# Fitting a helical minibinder to a Hint domain

The target was a Hedgehog/Intein (Hint) domain-containing protein from Rhodobacterales, and the sequence used may represent just one of its domains.

Target sequence: MTQTRPAAHKTTVQTGLTAGVRIMTLEGPVGIEDLQTGDRIVTRQGLRVLRAVRVQEREAAKLVTINASVLGHDRPEAPITVAADQPILLRDWRAKALYGQKTAMVAAHRLVDGDYITATTVSDLRTFVLVFDTPQIIYAEGTEFPMGTTADEAA

The starting binder had 63 residues: SQEEEDEKFVKRLFLAILEMKEDGADEESIQELIELMKRYAKKNGGDERLKRMFKIFMKILEQ

The site on the target combined strands and loops. It offered nonpolar surface at M24, L26, P29, V42, L47 and Y139, alongside charged loop residues including R44, R75, E77 and R91. The binder met it with two helices and the loop between them.

Each mutant carried one or two swaps and was compared with the current lead, the best design up to that point. The structures and binding effects described here are plausible, but all were computed and none measured.

## 1. D26Y

Swapping in tyrosine with D26Y, in the binder's loop, was predicted to be harmless. The aspartate's salt bridge to target R48 disappeared, and the tyrosine found no lasting partner. That bridge apparently contributed little. The starting design remained the current lead.

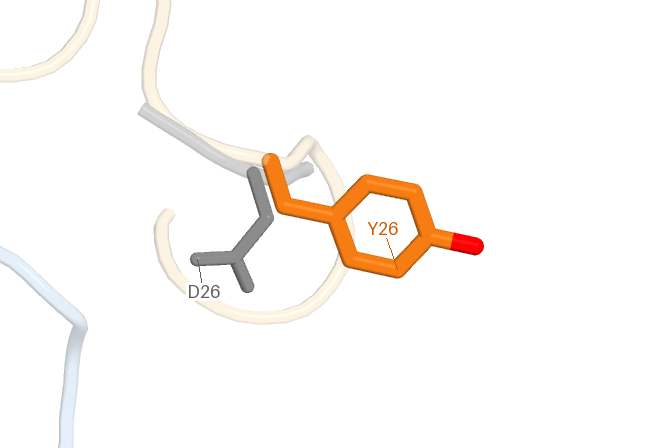
D26Y, with the old binder overlaid on the new pose: old side chains are gray, new ones orange and target residues blue, though none is near enough to appear here. The close-ups each come from a single predicted structure, whose polar contacts are dashed; only those that persist from model to model count as bonds in the text.

## 2. F9Y and E19Q

The helix 1 pair F9Y and E19Q scored level with the current lead and was not kept. Y9 retained the ring's contacts with target M24, G28 and P29, adding a hydrogen bond to the T25 backbone. Q19 gave up salt bridges to target R75 and R91 but hydrogen-bonded to R91, so new polar contacts may have offset the losses.

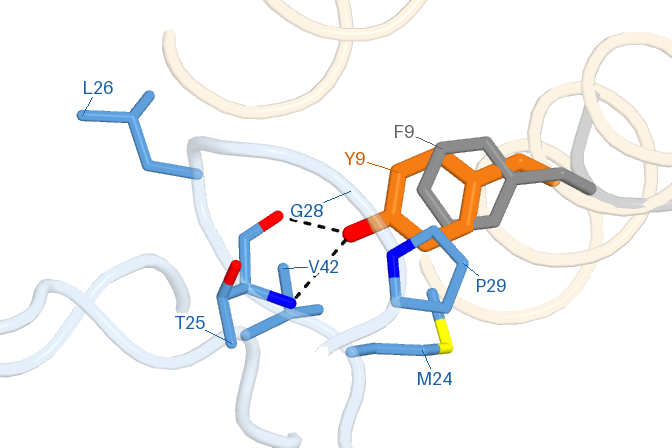
F9Y beside target M24, T25, G28 and P29.

## 3. S29A

In helix 2, S29A was computed to be favorable, and this mutant became the current lead. The serine had rested against target G46 and L47, hydrogen-bonding to the L47 backbone. The alanine lay against target Q45 instead, and the whole binder shifted.

In the new pose, binder L13 reached target V42, binder M20 moved from target G46 to R44, and binder E19 settled against target R91 while losing its hydrogen bond to Y139. Removing one hydroxyl may have allowed a better overall fit, worth more than the bonds surrendered.

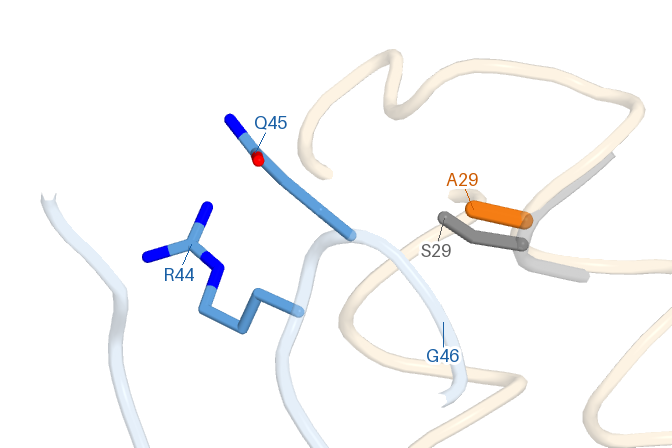
S29A near target R44, Q45 and G46, with the old binder overlaid on the new pose.

## 4. F9H and L13S

Together, F9H and L13S in helix 1 scored far below the current lead. H9 still touched target G28 and P29 but lost M24. L13 had covered target M24 and V42, whereas serine only grazed M24. Both swaps put more polar side chains over a greasy patch, a likely cause of the drop, though their shares could not be separated.

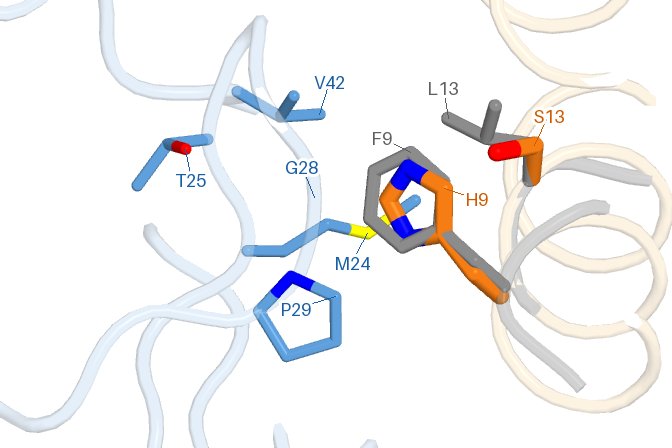
F9H and L13S with target M24, G28, P29 and V42.

## 5. R39I and Y40G

The helix 2 swaps R39I and Y40G were predicted to be harmful. R39 had only brushed target L26, but Y40 had hydrogen-bonded to the backbone of target E27 and G28. Neither replacement held a contact, and helix 1 lost some packing too. Removal of the ring is a plausible cause, as is glycine's tendency to weaken helices.

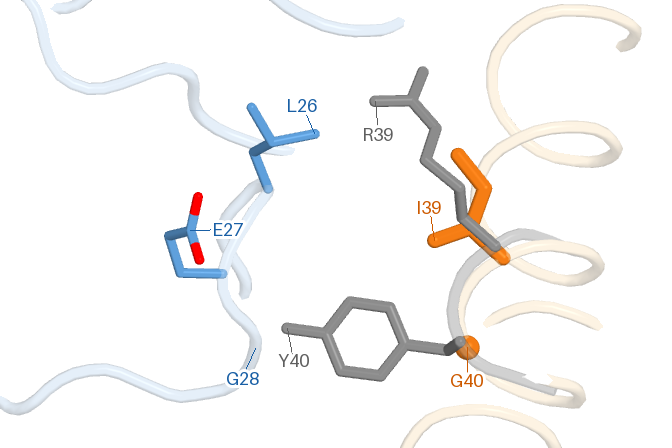
R39I and Y40G opposite target L26, E27 and G28.

## 6. R39K

R39K, in helix 2, scored neither above nor below the current lead. The arginine's faint touch on target L26 vanished with lysine, suggesting that this contact mattered little.

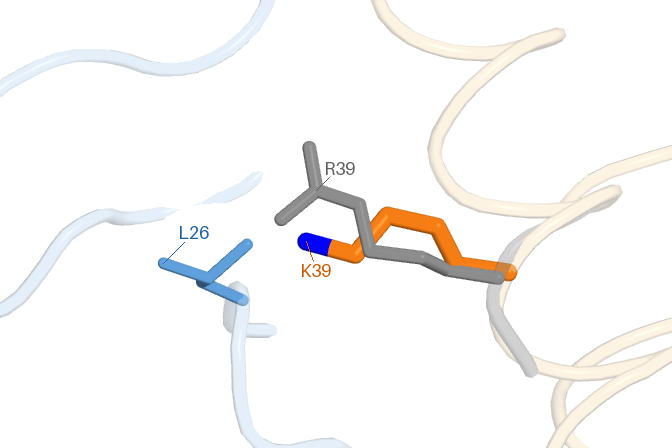
R39K near target L26.

## 7. E19L

The helix 1 mutant E19L was inferior by the score. Leucine still leaned on target R91 but could not replace the glutamate's salt bridges to R75 and R91. Glutamine had been tolerated in mutant 2, albeit with a second swap and in the earlier pose, so these arginines may need a polar partner more than a strictly charged one.

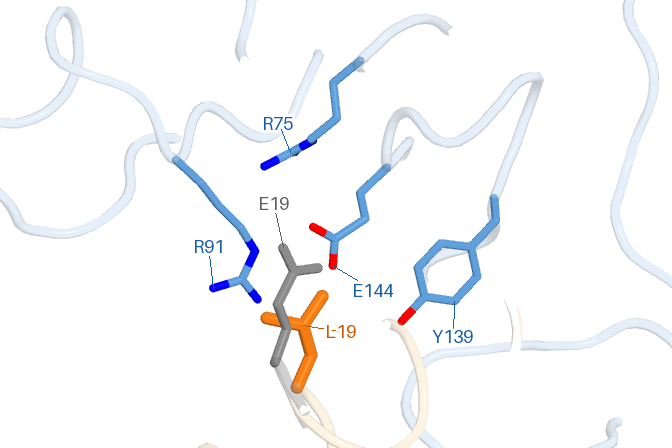
E19L among target R75, R91, Y139 and E144.

## 8. L36V

Shortening a helix 2 side chain with L36V was computed to be neutral. Valine preserved the leucine's contact with target L26 and also reached L47. Either nonpolar residue seemed adequate, and the leucine stayed.

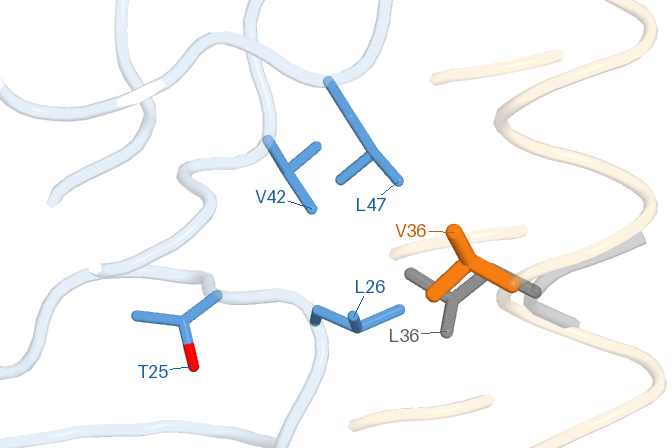
L36V with target T25, L26, V42 and L47.

## 9. E22A

E22A, in helix 1, was predicted to be harmless but brought no gain. Glutamate and alanine both only skimmed target K102, so there was probably little to lose.

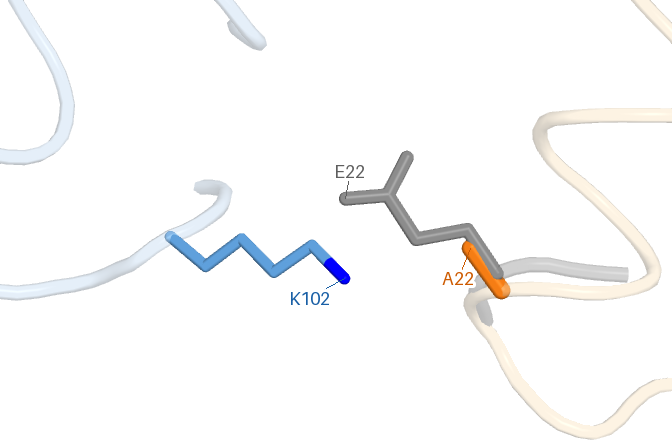
E22A beside target K102.

## 10. R12E and L33I

Combining R12E in helix 1 with L33I in helix 2 was computed to be unfavorable. R12 had formed a salt bridge with target E77, and the swap left two negative charges close together. I33 kept target G46 but traded V42 for L47. Repulsion is the readier explanation, although neither swap was tested alone.

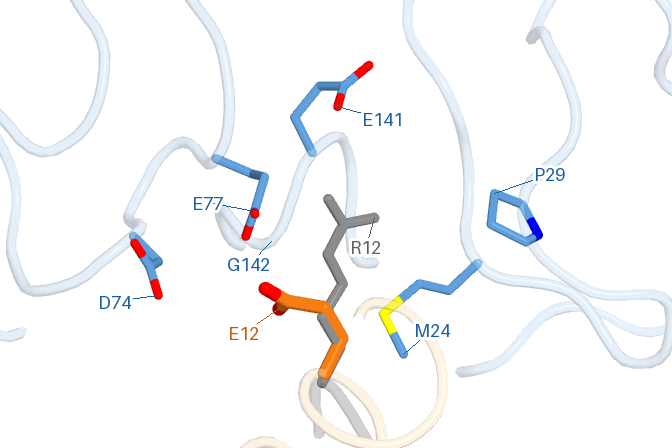
R12E with target M24, D74, E77 and E141.

## 11. L33Y and Y40I

The mutant carrying L33Y and Y40I, both in helix 2, was far inferior by the score. Y33 kept the leucine's contacts and added hydrogen bonds to the target backbone at T43, G46 and L47. Meanwhile, I40 lost the tyrosine's hold on target E27 and G28, and binder L13 came away from target M24. Those losses may have outweighed the new bonds, or tyrosine may have been too bulky at position 33.

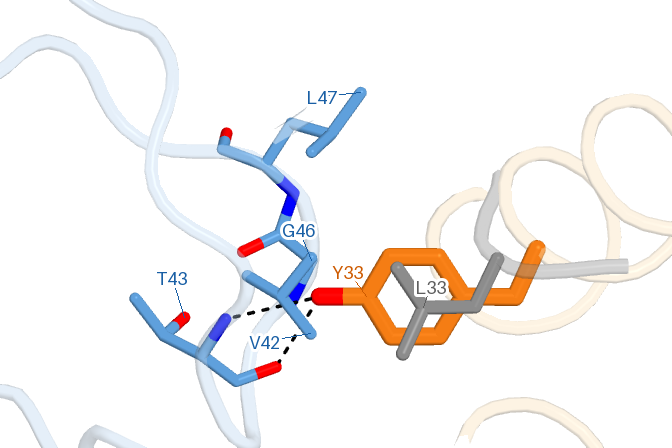
L33Y against target V42, T43, G46 and L47.

## 12. R12I and E32H

R12I in helix 1, paired with E32H in helix 2, was predicted to be very harmful. Isoleucine still touched target M24 and E77 but could form no salt bridge, and binder L13 lost target V42. H32 preserved the glutamate's hydrogen bond to the target L47 backbone. Placing a nonpolar group against an acid may have been costly, though the histidine could share the blame.

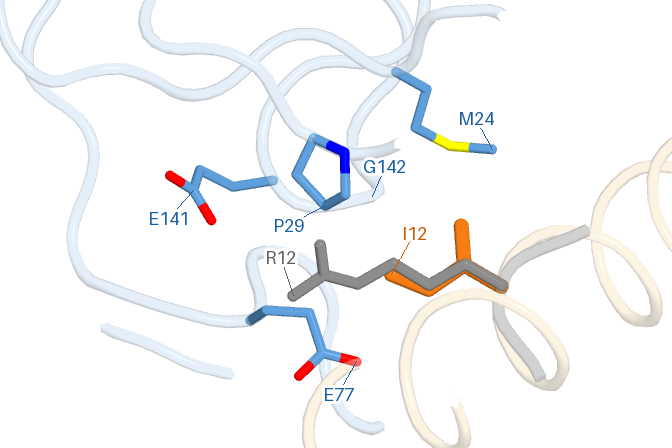
R12I near target M24, E77 and G142.

## 13. E22R

Reversing a helix 1 charge with E22R scored about even with the current lead. The glutamate had hardly reached target K102, and arginine made no stable contact. As with alanine, the position seemed permissive.

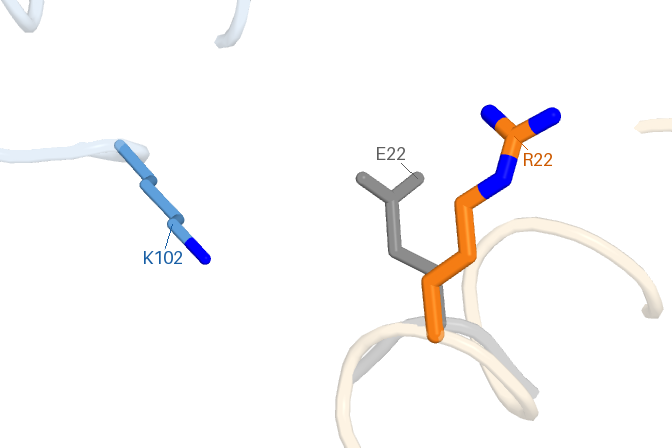
E22R and target K102.

## 14. A25L and Y40F

With A25L in the loop and Y40F in helix 2, this mutant was superior by the score and became the current lead. Leucine rested against target R44, which alanine had scarcely reached. F40 lay against target E27 and G28, where tyrosine had made backbone hydrogen bonds.

An arginine's hydrocarbon stem offers a surface for leucine, and a glycine leaves backbone exposed for a flat ring to cover. Either swap, or both, could account for the gain. The hydroxyl at position 40 appeared dispensable, while both mutants lacking the ring had scored lower.

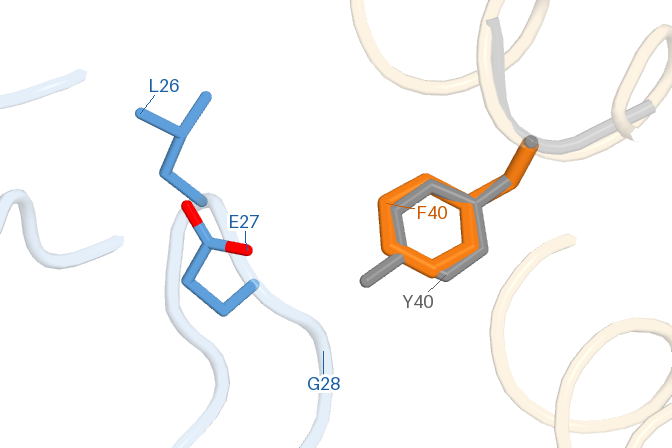
Y40F beside target L26, E27 and G28.

## 15. R12K and E32D

Two charge-preserving swaps, R12K in helix 1 and E32D in helix 2, were predicted to be harmless and were not carried forward. Lysine lost the salt bridge to target E77 but stayed against M24 and E77 and hydrogen-bonded to the D74 backbone. D32 maintained the bond to the target L47 backbone and also touched G46. A positive charge near the target's acidic loop may matter more than one particular bridge.

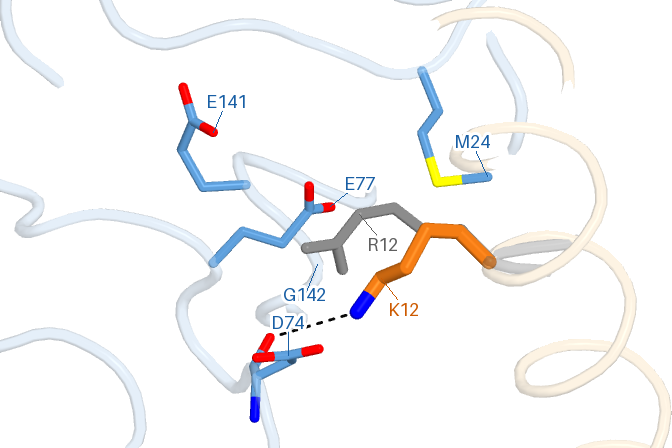
R12K with target M24, D74, E77 and G142.

## 16. F9Y and E32D

F9Y in helix 1 plus E32D in helix 2 was computed to be neutral. Both retained the old contacts, with Y9 adding a hydrogen bond to the target T25 backbone and D32 reaching target G46. The extra contacts did not translate into a predicted gain.

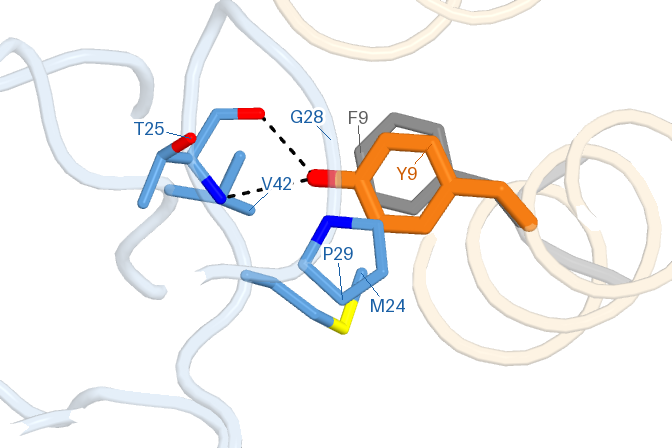
F9Y near target M24, T25, G28 and P29.

## 17. F9Y

On its own, F9Y scored on a par with the current lead. The helix 1 ring again covered target M24, G28 and P29, and its hydroxyl bonded to the T25 backbone. Polar groups must shed water to pair up at an interface, which may explain why this bond merely broke even.

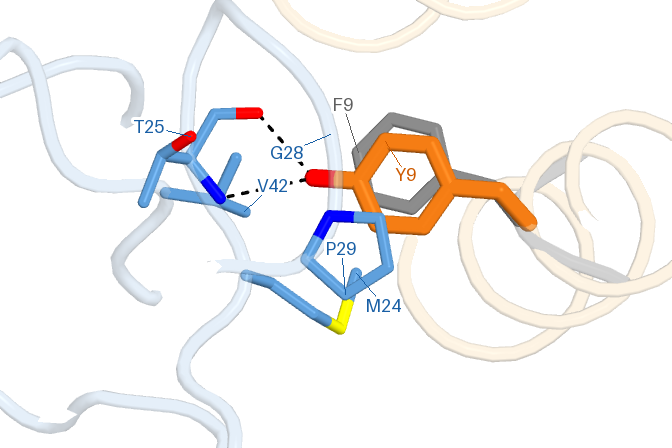
F9Y with target M24, T25, P29 and V42.

## 18. A16L

Enlarging a helix 1 residue with A16L was computed to be unfavorable. Leucine kept the alanine's contact with target Y139 and added M24, but binder L13 lost target V42. The larger side chain probably crowded its neighbor one helical turn away.

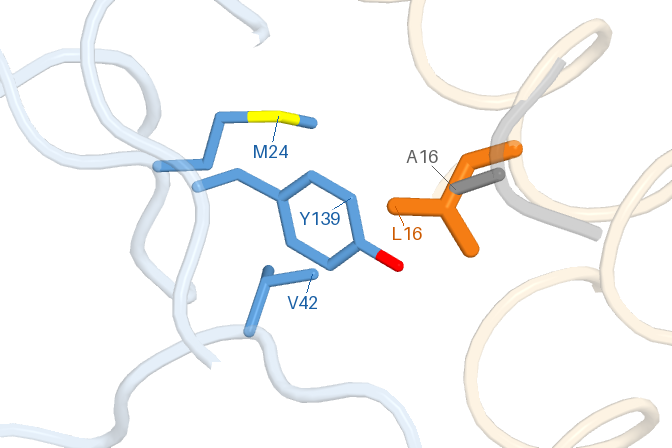
A16L among target M24, V42 and Y139.

## 19. F9Y and R39K

Pairing F9Y in helix 1 with R39K in helix 2 was predicted to be harmless, and the current lead stood. Y9 again added its bond to the target T25 backbone, while lysine, like arginine, only grazed target L26. Binder L13 lost target V42 here too, so that loss alone is unlikely to explain the A16L result.

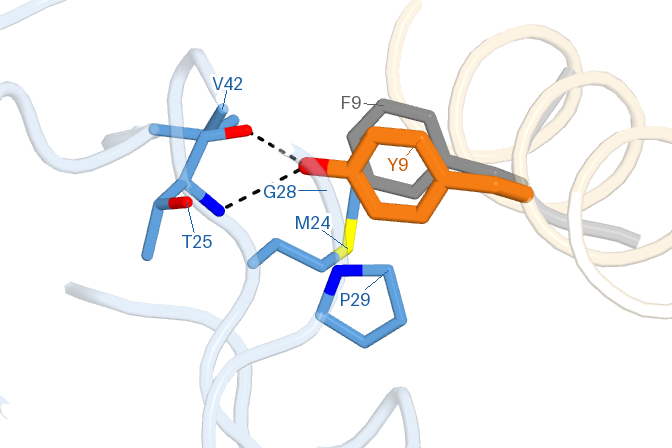
F9Y alongside target M24, T25, G28 and P29.

## What the target wants from a binder

The best design was mutant 14, which carried S29A, A25L and Y40F. It scored far above the starting binder, and its interface was predicted with confidence.

Final sequence: SQEEEDEKFVKRLFLAILEMKEDGLDEEAIQELIELMKRFAKKNGGDERLKRMFKIFMKILEQ

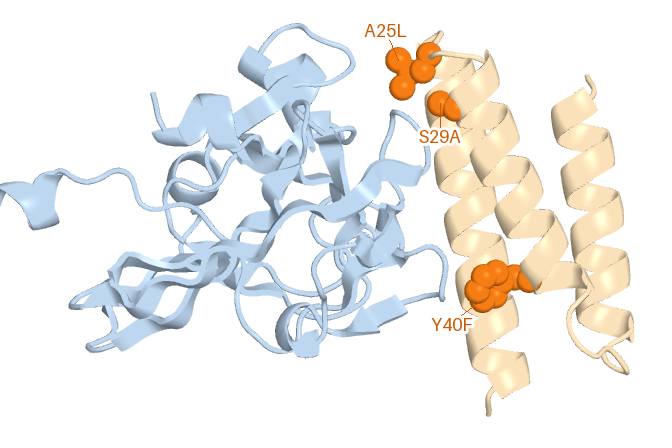
The final complex, with the target in pale blue, the binder in pale orange and the side chains changed by A25L, S29A and Y40F as orange spheres.

On binder helix 1, the predictions favor an aromatic ring at position 9 and a nonpolar residue such as leucine at 13, together covering target M24, P29 and V42, with a small residue at 16 against target Y139. Around that patch, they favor a positive side chain at binder position 12 near target E77, and an acidic or polar one at 19 facing target R75 and R91. Binder M20 and D23 also met target R44 but were never varied.

In the binder's loop and helix 2, the predictions favor alanine over serine at 29, and the combination of leucine at 25 against target R44 with phenylalanine at 40 over target E27 and G28. Medium-sized nonpolar residues at binder positions 33 and 36 covered target V42 and L26, respectively. Binder positions 22, 26 and 39 tolerated the single swaps tried.

The predictions argue against leucine at binder positions 16 and 19. Less certainly, because the evidence came from paired swaps, they also argue against histidine at 9 with serine at 13, loss of the positive charge at 12, a bulky ring at 33 and removal of the ring at 40. Overall, they favor snug nonpolar packing bordered by complementary charges over simply adding hydrogen bonds.